The binder covers an exposed strand and a neighbouring helix near the C-terminus of a xylose isomerase-like TIM barrel domain-containing protein from Micrococcales. The strand offers backbone hydrogen bonds and carries acidic side chains, while the helix presents a largely hydrophobic face. None of these binders has been made or tested, so all structures and outcomes are computed predictions.

Target sequence: MPFAAQHGVRLVLEPLHPIFAADRAVISTLGQALTMAEQFESSAVGVVVDTYHVWWDPRLRSQIHRAGMEKRIASYQVCDWTLPLAADPLLSRGHVGDGYVDFASITNWIAATRYRGDVEVEIFNAEVWDAPAEATLATMVERYRRHVAPHL

Starting binder sequence: SRLILSLRQDSDGELYLSIRIRIPAVPLDEEELEEAALELIDKFAKHFDKEDRAEMLELVREEAEKGAKSGEVAEVDFTPRYKDPEN

The binder, an 87-residue miniprotein, lays its first strand alongside target V119–E122. Its second strand, first helix and a late loop help cover the helical surface from target W129 to R145. Each candidate is compared with the template, the best design up to that point.

## Candidate 1: R8→H/Q9→M

Binder R8 forms a salt bridge with target D118. Q9 pairs with the backbone of target V119 and hydrogen-bonds to Y144. The candidate is predicted to bind much more weakly than the template.

No reliable binding mode emerges. Histidine is shorter than arginine and mostly neutral, so losing the salt bridge is a plausible cost, though methionine may contribute too.

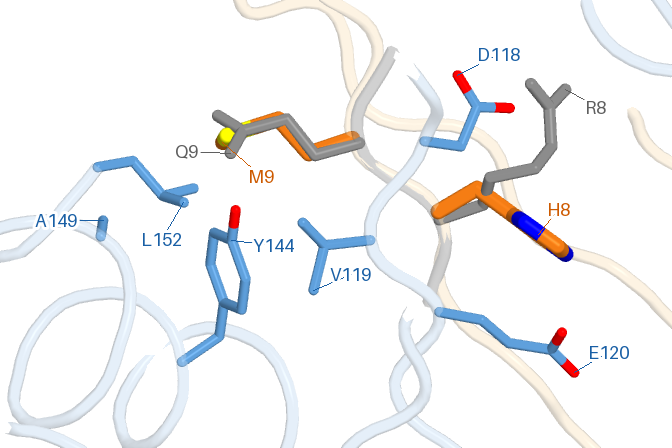
R8→H/Q9→M near target D118, V119 and Y144, with old side chains gray, new ones orange and target residues blue. Throughout, dashed lines are the polar contacts of just the one model drawn; the text counts only contacts that most of the models share.

## Candidate 2: I4→L/D10→S/L17→K

Binder I4 rests against target E122, D10 grazes D118, and L17, on the second strand, contacts L137. It seems from the prediction that this variant binds far less strongly than the template.

Its placement is uncertain. I suspect the lysine most, since it brings a charge to a hydrophobic contact, but the mutations cannot be separated.

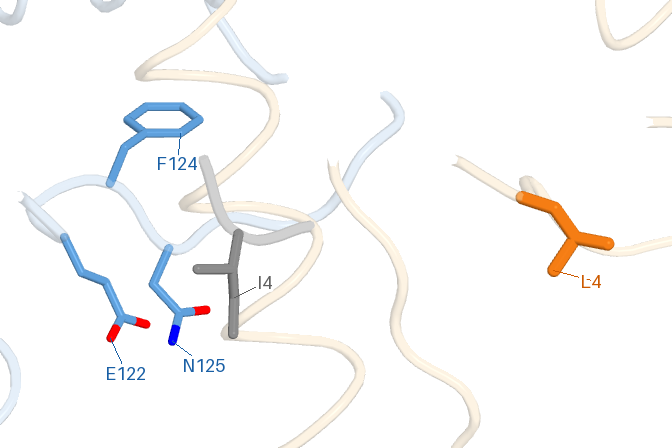
I4→L, laid onto the template's pose, near target E122, F124 and N125.

## Candidate 3: L3→Y/L7→N

Binder L3 pairs with the backbone of target A126 and touches V128. L7 pairs with V121 and sits among the side chains of V121, M140, V141 and Y144. Against the target, the variant shows a large computed loss in affinity.

The model cannot settle on a complex. Asparagine is nearly leucine's size, but its amide probably pays a desolvation penalty in this greasy pocket.

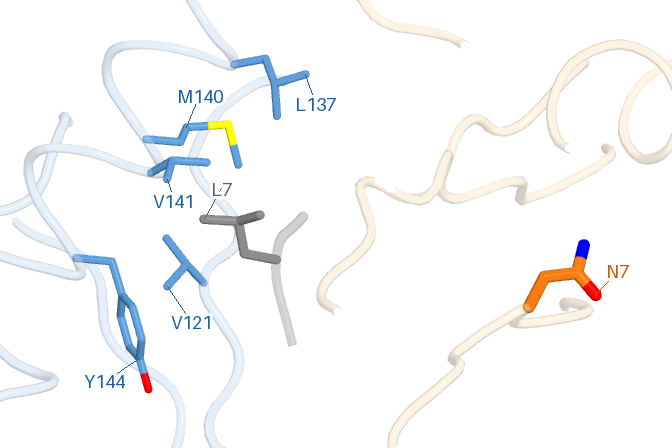
L7→N, laid onto the template's pose, among target V121, M140, V141 and Y144.

## Candidate 4: L5→Q/S6→E/R20→Y

Binder L5 pairs with target F124 and contacts A133 and M140. S6 lies against E122, and R20 has no consistent target partner. This binder is expected to bind much more weakly than the template.

Again the docking is unreliable. Glutamine makes a hydrophobic contact polar, and glutamate adds negative charge beside target E120 and E122. Either could account for the result.

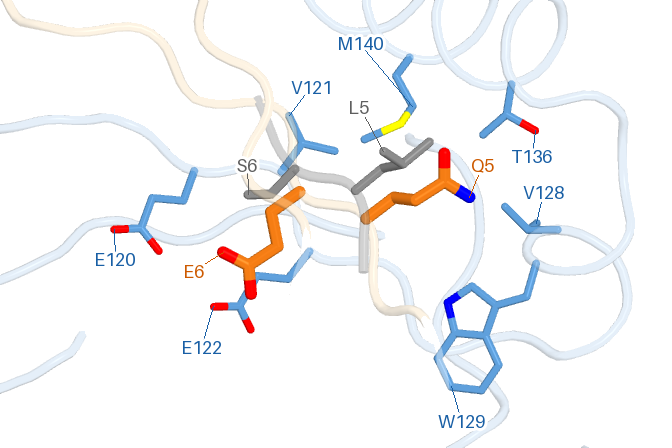
L5→Q/S6→E with target E120, V121, E122 and M140.

## Candidate 5: L3→K/I4→K/L7→F

Binder L3 touches target V128, I4 lies on E122, and L7 fills the pocket beside V121. The variant appears in the model to bind less strongly than the template.

K3 forms a salt bridge with target E127 and touches W129, K4 forms one with E122, and F7 keeps leucine's partners. However, binder L3's backbone bond to A126 is gone, and L5 loses its hold on F124. The new charge pairs apparently do not repay the rearrangement or the extra bulk at position 7.

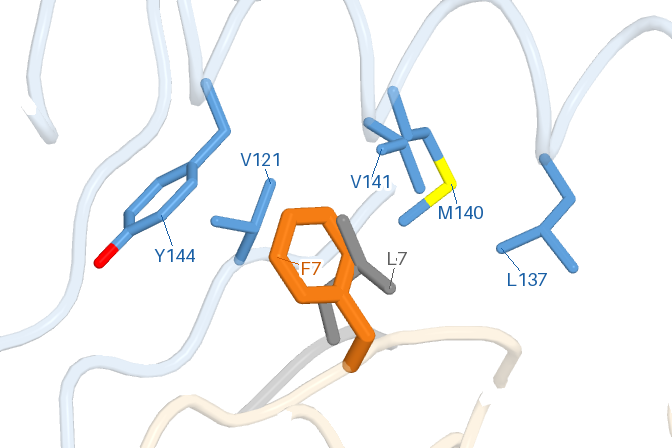
L7→F among target V121, M140, V141 and Y144.

## Candidate 6: S6→A/L40→F/Y82→A

Binder S6 sits by target E122, L40 in the first helix covers V128 and W129, and Y82 in the late loop covers L137 and V141. The prediction for this variant is a steep loss in affinity.

There is no trustworthy complex to inspect. Alanine at 82 removes a whole ring from the hydrophobic face, and phenylalanine at 40 may crowd its neighbours.

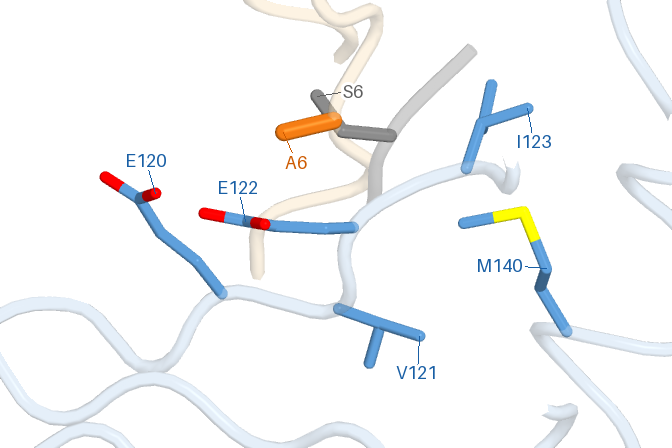
S6→A beside target E120, V121 and E122.

## Candidate 7: S1→Q/R2→L/L7→R

Binder S1 brushes target A126 and E127, R2 forms a salt bridge with E127, and L7 occupies the hydrophobic pocket. The candidate is modelled as binding far more weakly than the template.

It finds no well-defined position. Arginine at 7 would have to bury a charge or swing out and leave the pocket empty, and leucine at 2 cannot make the salt bridge.

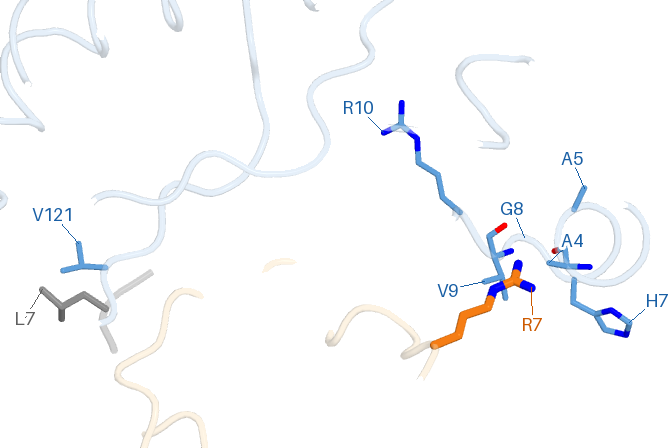
L7→R, laid onto the template's pose, with the target's V121 and its H7, G8, V9 and R10.

## Candidate 8: Q9→L/F44→L

Binder Q9 contacts target V119 and Y144, while F44, in the first helix, rests on A133. This variant seems, by computation, to bind less strongly than the template.

The binding mode is unresolved, so contacts offer no explanation. Like methionine earlier, leucine at 9 favors strands less than a β-branched residue would, but its effect is entangled with that of position 44.

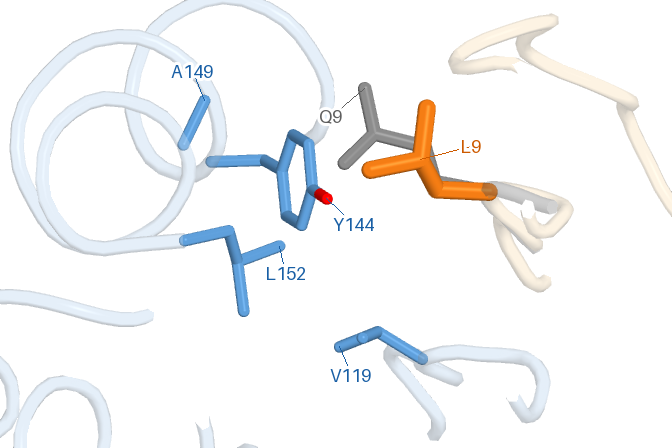
Q9→L near target V119 and Y144.

## Candidate 9: L7→T/L17→F/K43→R

Binder L7 fills the pocket, L17 meets target L137, and K43 only skims the stretch from V128 to A131. Here the calculation gives a large loss in affinity.

The model places this binder with little certainty. Threonine suits a strand but is probably too small and polar for the pocket, and phenylalanine may overfill the space by target L137.

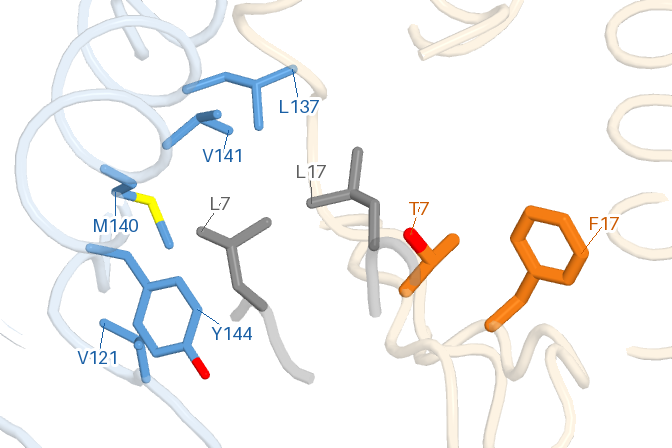
L7→T/L17→F, laid onto the template's pose, with target V121, L137, M140 and Y144.

## Candidate 10: S1→P/L3→F/Y82→F

Binder S1 lies loosely by target A126 and E127, L3 contacts A126 and V128, and Y82 covers L137 and V141. Predicted binding is much weaker than the template's.

No dependable pose shows why. Both aromatic replacements of L3 occur in poor candidates, which hints at limited room, but the proline or the missing tyrosine hydroxyl could also matter.

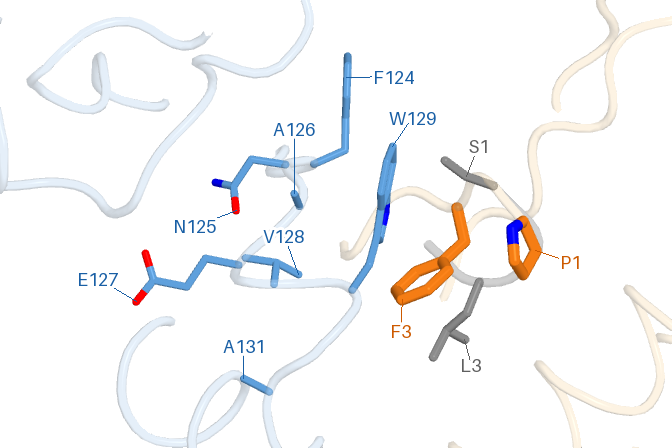
S1→P/L3→F near target A126, E127, V128 and W129.

## Candidate 11: S6→K/L17→V/F44→L

Binder S6 touches target E122, L17 touches L137, and F44 touches A133. It seems that this variant binds more strongly than the template in the model, and it becomes the new template.

K6 forms a salt bridge with target E120 while lying along E122. V17 keeps L137, and L44 reaches both A133 and E134. The binder's N-terminus also shifts: R2 gains W129 and a salt bridge with D130, L3 moves from V128 to A133, and the backbone bonds to A126 and F124 disappear.

Charge complementarity at 6 is an attractive explanation, and the smaller hydrophobic residues may let the helical face sit more snugly. F44→L also appears in the unsuccessful candidate 8, so its value is uncertain.

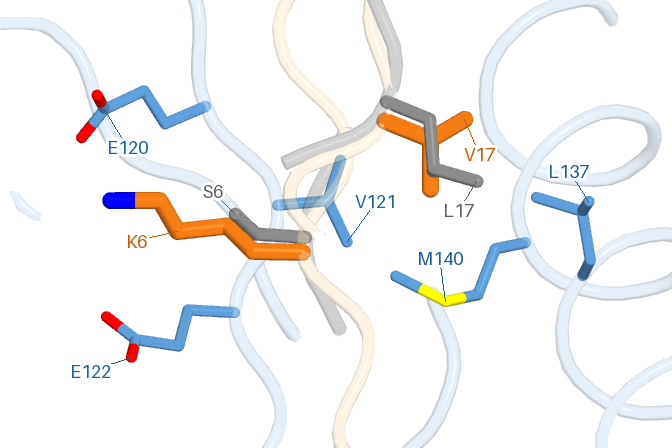
S6→K/L17→V with target E120, E122 and L137.

## Candidate 12: Q9→V/H47→F

Binder Q9 still pairs with target V119 and hydrogen-bonds to Y144, and H47, in the first helix, touches L137. The variant brings a predicted gain in affinity, and both mutations pass into the template.

V9 keeps the backbone pairing and lies against Y144 without the side-chain hydrogen bond. F47 spans target E134 and L137. Binder S11 now reaches R116, L15 moves from Y144 to V141, and R8 loses a contact with E120.

Since methionine and leucine at 9 appear in weaker candidates, valine's β-branching may matter more than hydrophobicity alone. Phenylalanine should also cover L137 better than polar histidine, and either mutation could supply the gain.

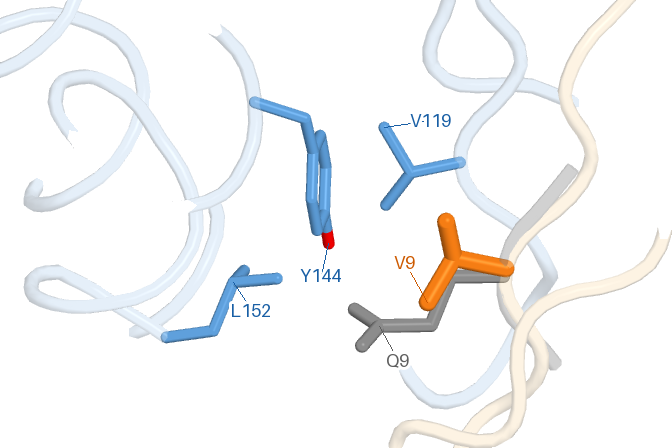
Q9→V beside target V119 and Y144.

## Candidate 13: K6→F/F47→W

Binder K6 holds the salt bridge with target E120, and F47 covers E134 and L137. This binder is computed to bind far more weakly than the template.

F6 contacts target E122 and F124 but gives up the salt bridge, while W47 keeps the same partners as phenylalanine. That supports a positive charge at 6, although tryptophan's bulk could share the blame.

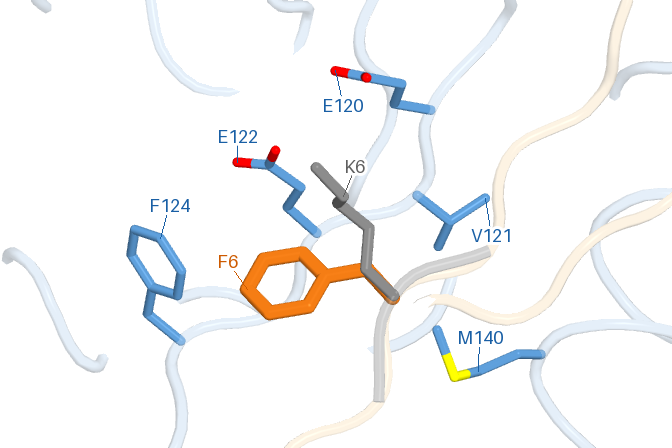
K6→F near target E120, E122 and F124.

## Candidate 14: I4→P/S11→G/V26→A

In the current template, binder I4 rests on target W129, S11 touches R116, and V26 has no lasting target contact. The prediction suggests that this variant binds less strongly than the template.

P4 only grazes W129, G11 makes a backbone hydrogen bond to R116, and A26 stays clear of the target. Proline lacks an amide hydrogen and may distort the strand, while glycine may loosen the loop.

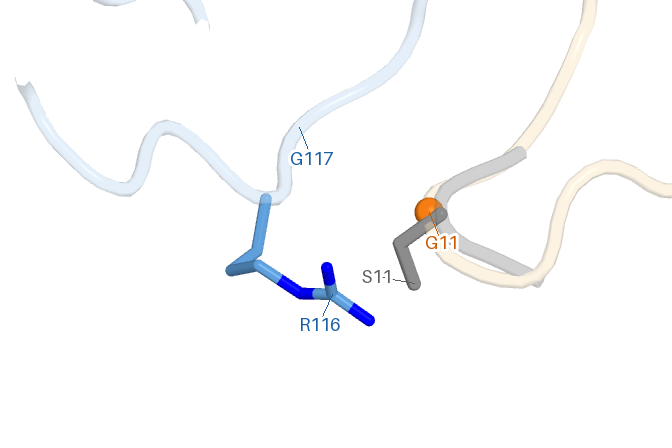
S11→G beside target R116 and G117.

## Candidate 15: D10→N/L15→M

Binder D10 makes only glancing contact with target D118, and L15 sits on V141. The variant shows essentially no change in predicted affinity, and the template stays.

N10 remains peripheral. M15 extends across target V141, Y144 and R145, but binder L7 loses Y144, so methionine probably redistributes the packing without improving it.

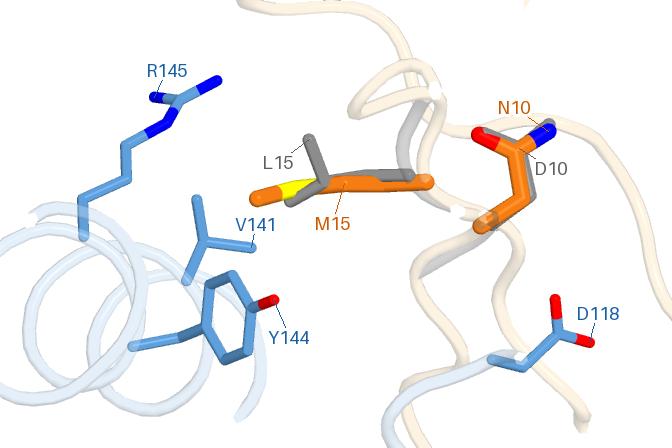
D10→N/L15→M with target D118, V141, Y144 and R145.

## Candidate 16: I4→P/S11→G/L15→M

Binder I4 contacts target W129, S11 contacts R116, and L15 contacts V141. The candidate is expected to bind more weakly than the template.

P4 keeps W129 this time, G11 again bonds to R116, and M15 again gains Y144 and R145 as L7 loses Y144. Because L15→M looks neutral in candidate 15, the likely culprit is the I4→P/S11→G pair shared with candidate 14. The contacts do not say which of the two is responsible.

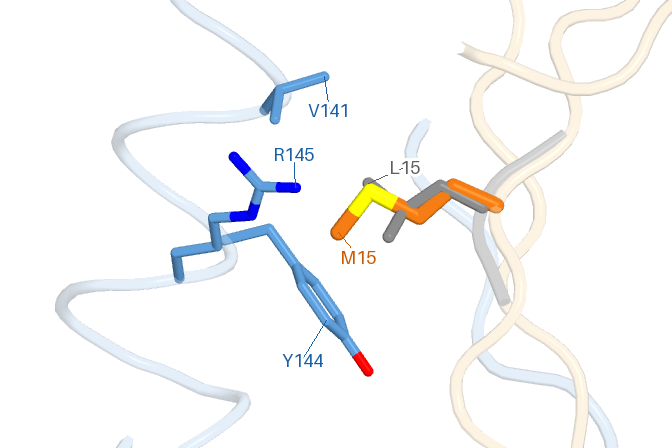
L15→M against target V141, Y144 and R145.

## What the target wants

The best design is candidate 12, which carries S6→K/Q9→V/L17→V/F44→L/H47→F. Its modelled interface is well defined, and it is predicted to bind much more strongly than the starting binder.

Final binder sequence: SRLILKLRVDSDGELYVSIRIRIPAVPLDEEELEEAALELIDKLAKFFDKEDRAEMLELVREEAEKGAKSGEVAEVDFTPRYKDPEN

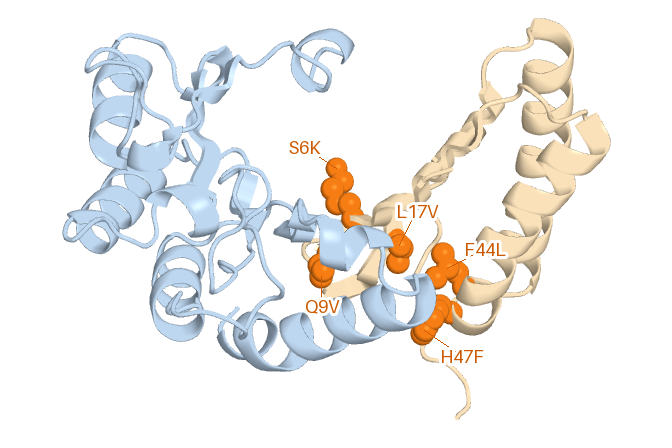
The final complex, with the target pale blue, the binder pale orange and the side chains that differ from the start as orange spheres.

The predictions favor a binder strand that pairs with target V119 and V121 and alternates hydrophobic and basic side chains. Binder L5, L7 and V9 face the target helix, with L7 in the pocket formed by V121, M140, V141 and Y144. Every candidate replacing L7 fares worse, though always with other mutations. On the opposite face, K6 and R8 meet target E120 and D118, while R2 and D84 add outlying salt bridges with D130 and R145.

Over target A133, L137 and V141, the models favor moderately sized hydrophobic residues at binder positions 15, 17 and 44, with phenylalanine at 47 and tyrosine at 82. They argue against polar or charged groups on that face, oversized rings at 3, 7, 17 or 47, loss of the positive charges along the strand, and proline at 4 combined with glycine at 11.